A phenylalanine sits on a strand of this bacterial winged helix-turn-helix domain-containing protein, with a cysteine, an isoleucine and a glutamine for neighbors. A nanobody was modelled against that patch and then mutated step by step, each variant being built from the best sequence so far, the working design. All structures and binding effects described here were computed, not measured in a lab.

The target: MITQQIGENAGKIWKVIDENGVMDIPGLTKETNLDEQQILLAIGWLSREGKICHFNIDNNWKVQLIY

The starting nanobody: QVKLQQSGGGLVQPGGSLRLSCAASESLSGRYIWGWYRQAPGNQRELVATINNGGGADYADSVKGRFTISRDNAKNTVYLQMNNLEPGDTAVYYCNLILARPGGGLDEYWGQGTQVTVSS

Numbering runs sequentially along each chain and follows no antibody scheme. At the start, the phenylalanine, target F55, lay against binder I33, L47, T50 and I98. CDR1 and CDR2 met the target's terminal Y67, while CDR3 reached toward target R48 and G50.

The first step combined N53T in CDR2 with I98F in CDR3. Binder N53 had rested on target Y67 and hydrogen-bonded to its backbone, and I98 had touched target C53 and F55. The predicted interaction lost strength against the working design. No reliable pose emerged, so the new contacts were unknown and neither mutation could be singled out.

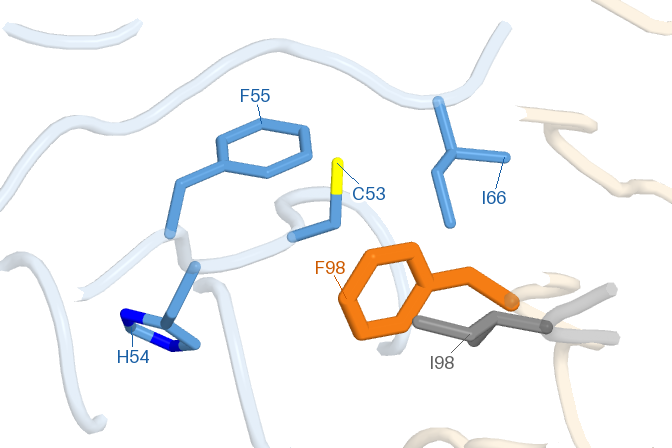
Binder I98F near target C53, F55 and I66, with the old side chain in gray, the new one in orange and target residues in blue. Here and below, any dashes link polar atoms that lie close in one sampled model; a bond that most other predictions lack is treated as absent in the text.

Next came I33L in CDR1, where the isoleucine had sat against target C53, F55 and Q64. Our model estimated that it diminished binding, and could not place the variant with confidence. Leucine is the same size as isoleucine but branches farther from the backbone, which suggested that shape mattered here.

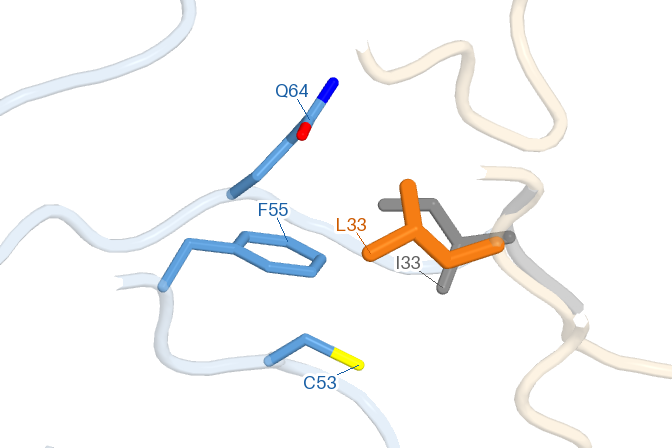
Binder I33L, with the variant laid onto the earlier design's pose, beside target C53, F55 and Q64.

The third step paired N52L with G105F. Binder N52 had hydrogen-bonded to the backbone of target L65 and leaned on Y67, while G105 only grazed target R48. On a quick computational pass, the pair seemed to hurt binding. The pose was uncertain. Leucine's side chain cannot make the asparagine's hydrogen bond, though a bulky ring in place of a flexible glycine could also have been responsible.

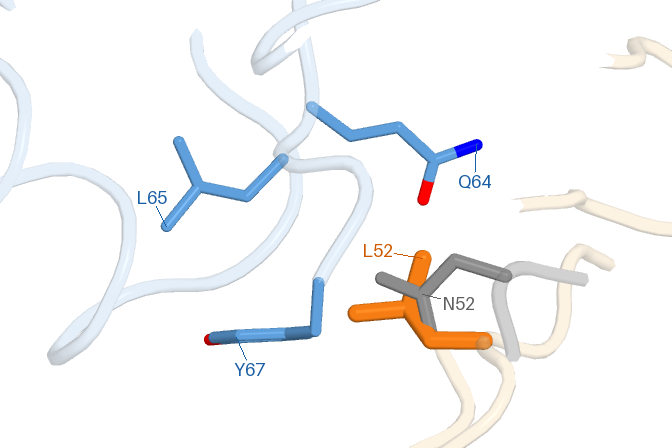
Binder N52L with target Q64, L65 and Y67.

N52D then changed the same asparagine, alongside L106I at a CDR3 leucine that touched target G50. Built from the working design, this variant was predicted to be the weaker binder. Again there was no dependable pose to explain why, and the starting sequence stayed in place.

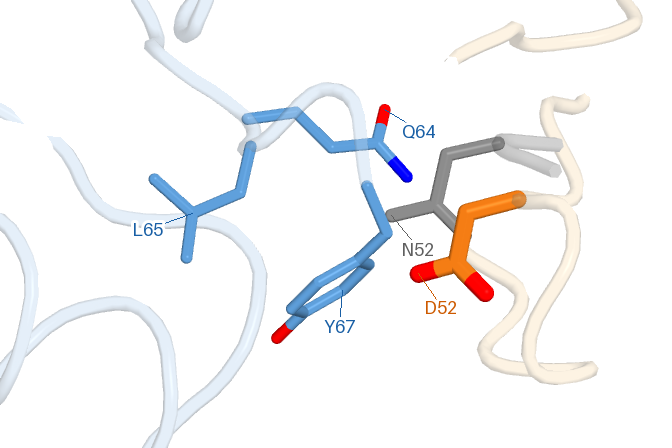
Binder N52D with target Q64, L65 and Y67.

Step five introduced T50Y and I98Y. Binder T50 had touched target F55 and hydrogen-bonded to Q64, and I98 had lain against target C53 and F55. The binding outlook was likely neutral, so neither was kept. Y50 spread across target V22, F55 and Q64 without the hydrogen bond, and Y98 held only C53. Target Q64 also lost its bond to binder G56 and found a partner in N52, so gains and losses may have cancelled.

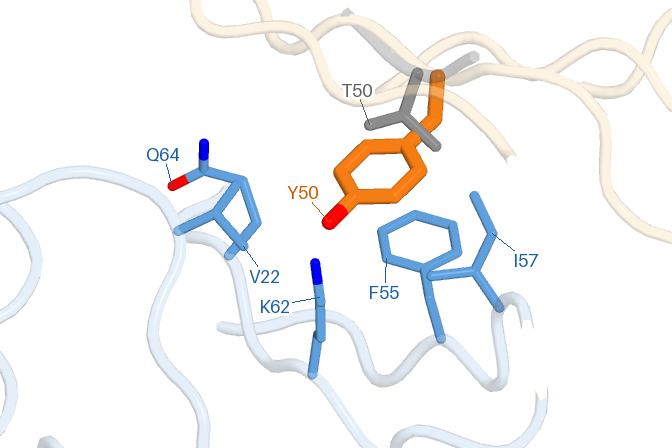
Binder T50Y among target V22, F55, I57, K62 and Q64.

The next mutation was D58L in the binder's CDR2. This aspartate had touched target V22 and formed a salt bridge with target K62. The change was expected to strengthen the complex greatly, and it entered the working design. The leucine gave up the salt bridge but nestled against target V22, F55, I57 and K62. Those surroundings are largely nonpolar, and a charged group is costly to strip of water, so covering the patch with a hydrophobic side chain was probably worth more than the charge pair.

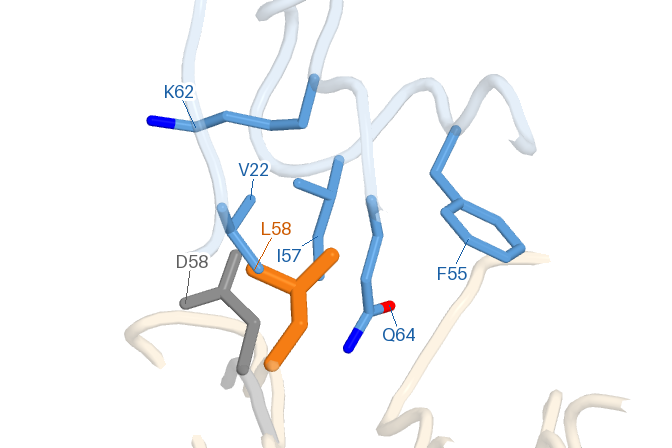
Binder D58L among target V22, F55, I57, K62 and Q64.

On that background came Y32R and I33V. Binder Y32 had only brushed target I66 and Y67, while I33 now touched target F55 and Q64. The modelled interaction lost strength against the working design. R32 found no lasting partner, V33 contacted target C53 and I66 instead, and binder I98 came away from F55. Poorer coverage of the phenylalanine was a plausible cause.

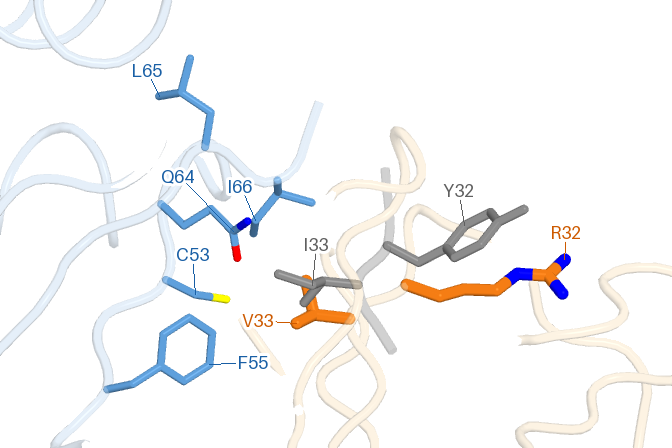
Binder I33V and Y32R near target C53, F55, Q64 and I66.

I33V appeared again in step eight, now with G54F at a CDR2 glycine that had been just within reach of target Y67. Our model estimated that this pair diminished binding sharply. F54 lay against Y67, while V33 again traded target F55 and Q64 for C53 and I66. The repeated shift cast suspicion on the shorter valine, although it was never tested alone.

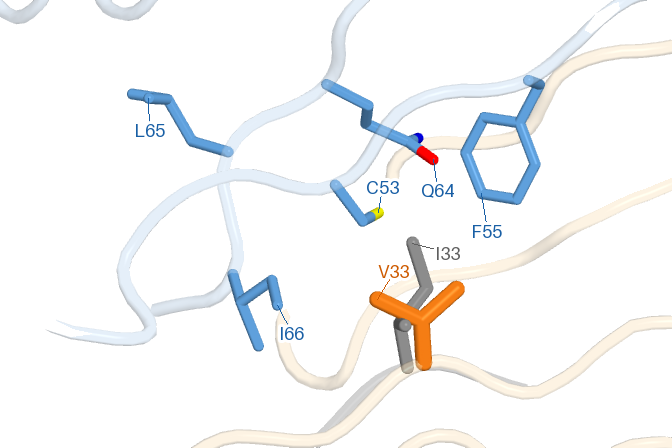
Binder I33V near target C53, F55, Q64 and I66.

Y32N and G54R followed, replacing the tyrosine and glycine that skimmed the end of the target chain. At a glance, the prediction was that they helped binding, and both were carried forward. Binder N32 made a backbone-to-backbone hydrogen bond with target Y67. R54 rested on that tyrosine and formed a salt bridge with target D18. Arginine's long stem and charged tip plausibly suited an aromatic ring with an acid nearby, but the credit belonged to the pair.

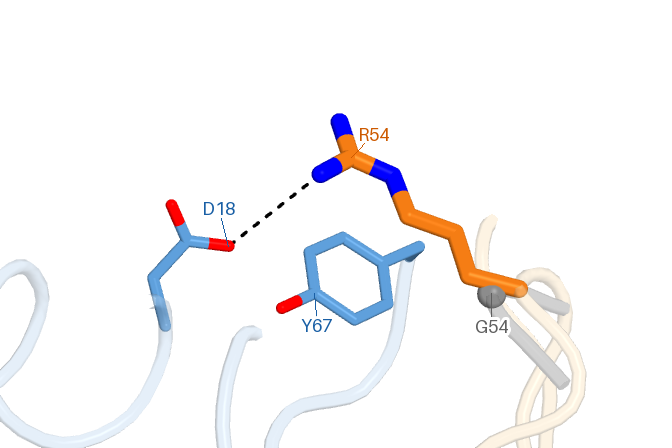
Binder G54R with target D18 and Y67.

Step ten combined I33F and G103A. Binder I33 was touching target F55, Q64 and I66, and the backbone of G103 hydrogen-bonded to target R48. Compared with the working design, the variant was modelled as the weaker binder. A103 kept its bond, neighboring G104 also bonded to R48, and F33 added target C53. However, binder N52 lost its bond to target L65 and I98 lost F55, so the larger ring may have displaced its neighbors.

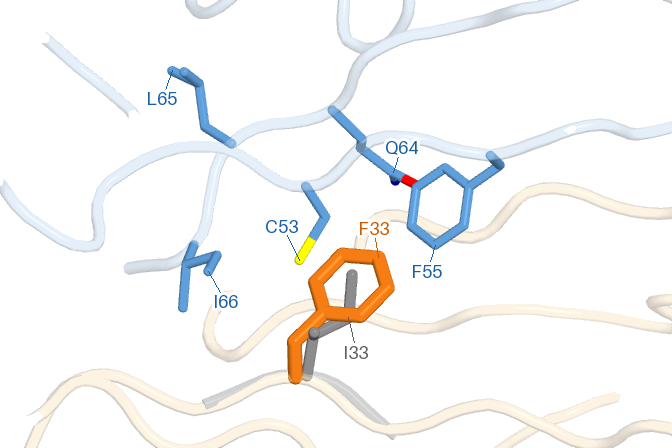
Binder I33F beside target C53, F55, Q64, L65 and I66.

Then came G56S and L106T. The backbone of binder G56 had hydrogen-bonded to target Q64, and L106 had rested on target G50 and I66. The computed outlook for binding was about neutral, and the working design stood. S56 preserved the bond, which needs no particular side chain, while T106 drew back to a faint touch. The leucine's contacts apparently counted for little, unless the serine offset their loss.

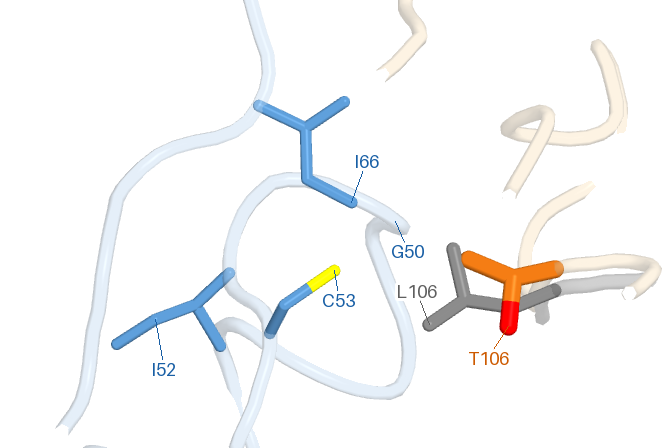
Binder L106T near target G50, I52, C53 and I66.

R31F and T50L were tried together. Binder R31 had touched target K51, I66 and Y67 and hydrogen-bonded to the I66 backbone, while T50 still engaged target F55 and Q64. These mutations were expected to weaken the complex severely. F31 removed a positive charge from beside the positive K51, and both new residues kept some packing, but neither side chain could hydrogen-bond. Binder N52 also left target L65 and Y67 for Q64. Lost polar anchoring probably outweighed any relief from repulsion.

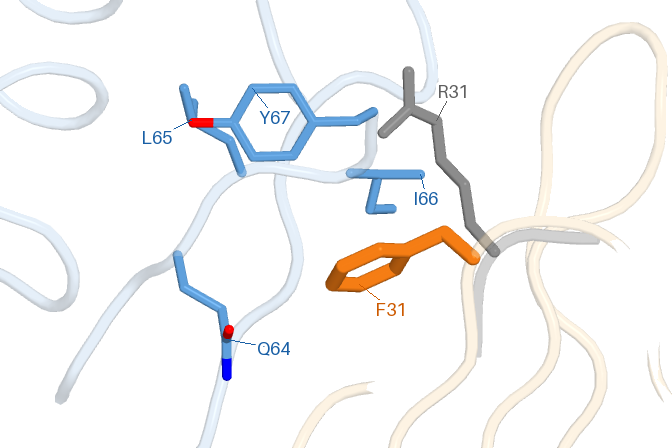
Binder R31F, with the old binder laid onto the new pose, near target Q64, L65, I66 and Y67.

Step thirteen made N32M and T50N, changing the binder residues bonded to target Y67 and Q64, respectively. The predicted interaction kept roughly the strength of the working design, and the pair was not adopted. M32 retained the backbone bond, and N50 reproduced the threonine's contacts with target F55 and Q64, which may explain the tie. Binder R31 meanwhile left target K51 and swapped its bond to I66 for bonds to the backbone of target E49 and G50.

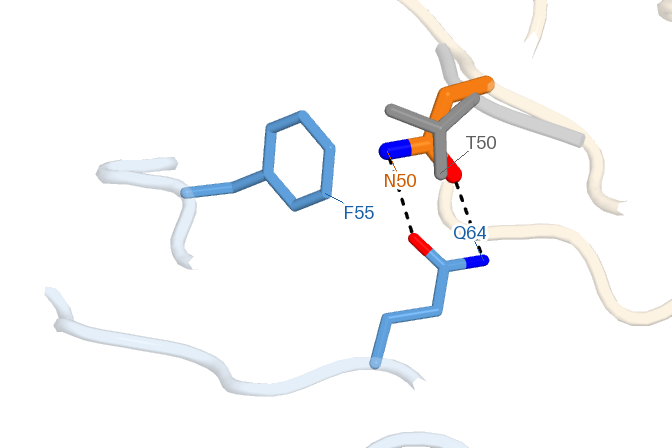
Binder T50N with target F55 and Q64.

N53S was tested alone, at the asparagine that lay on target Y67 and bonded to its backbone. Our model estimated that binding did not appreciably change, so N53 stayed. Serine kept the hydrogen bond without the packing, suggesting that the packing was dispensable.

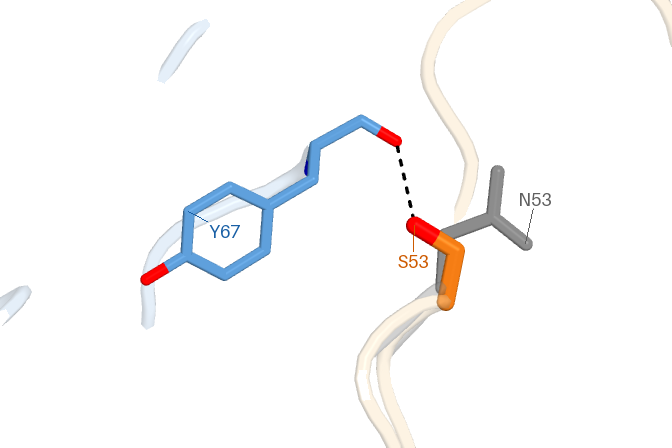
Binder N53S beside target Y67.

The next step joined A57T to L106T. Binder A57 had made only glancing contact with target V22 and Q64, and L106 still sat on target G50 and I66. A quick read of the prediction suggested that the pair helped binding, and both joined the working design. The contacts did not explain it: both threonines merely grazed the target, binder N53 lost its bond to target Y67, and I98 lost F55. Since L106T had been neutral alongside G56S, A57T or the combination may have mattered.

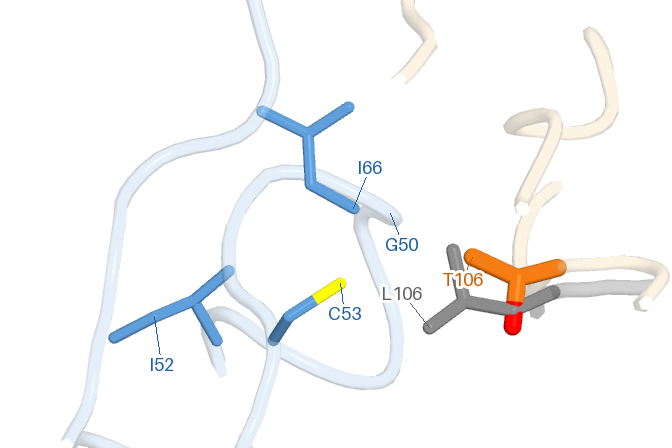
Binder L106T with target G50, I52, C53 and I66.

T50Q and N52T came next. Binder T50 had engaged target F55 and Q64, and N52 had held target L65 and Y67. The variant was predicted to be neither stronger nor weaker than the working design, and was set aside. Q50 touched F55 and T52 touched Q64 and Y67, but the hydrogen bonds from binder positions 50, 52 and 56 disappeared. Binder N53 regained its bond to Y67, perhaps part of the compensation.

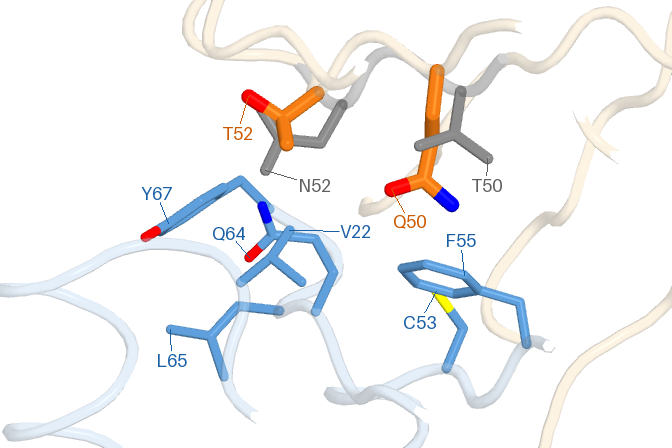
Binder N52T and T50Q near target F55, Q64, L65 and Y67.

I33W put a tryptophan in place of the isoleucine lying against target F55, Q64 and I66. The predicted binding outlook was negative. W33 touched target C53, F55 and I66 and even hydrogen-bonded to Q64, but binder I98 lost C53. As with phenylalanine, the large ring seemed to make its contacts at a neighbor's expense.

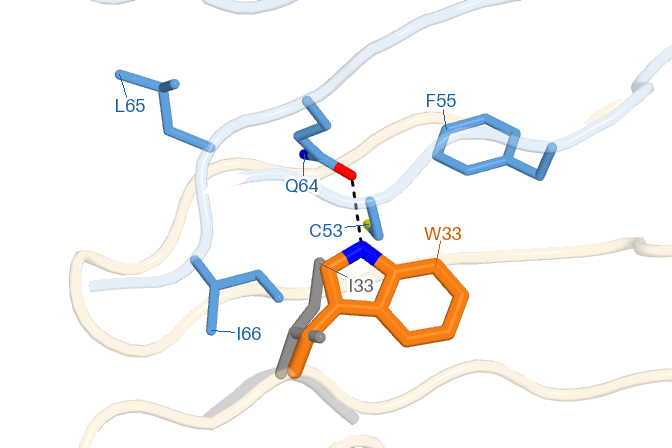
Binder I33W beside target C53, F55, Q64 and I66.

The best design overall came from step fifteen and carried Y32N, G54R, A57T, D58L and L106T. It was predicted to bind far better than the starting nanobody, with a confidently modelled interface.

Its sequence: QVKLQQSGGGLVQPGGSLRLSCAASESLSGRNIWGWYRQAPGNQRELVATINNRGGTLYADSVKGRFTISRDNAKNTVYLQMNNLEPGDTAVYYCNLILARPGGGTDEYWGQGTQVTVSS

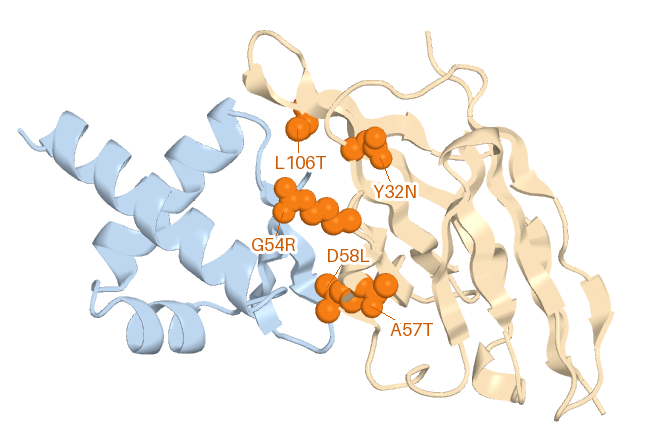
The whole final complex, with the target in pale blue, the binder in pale orange and the side chains that differ from the start as orange spheres.

Above all, the predictions favored hydrophobic cover for target V22, F55 and I57. Leucine at binder position 58 supplied it far better than aspartate, working beside L47, T50 and I33. At binder position 33 they favored isoleucine itself: every variant carrying leucine, valine, phenylalanine or tryptophan fared worse, although only leucine and tryptophan were tested alone.

Around that core, the predictions favored a polar rim. Binder R31, N32 and N52 hydrogen-bonded to the target backbone from L65 to Y67, an arginine at binder position 54 spanned target Y67 and D18, and the CDR3 backbone held target R48. Binder position 50 accepted tyrosine, asparagine or glutamine in the pairs tried, position 53 accepted serine, and position 106 did not need a large side chain. The changes to avoid, by these predictions, were reshaping I33 and replacing R31 and T50 together with nonpolar residues that cannot keep their hydrogen bonds.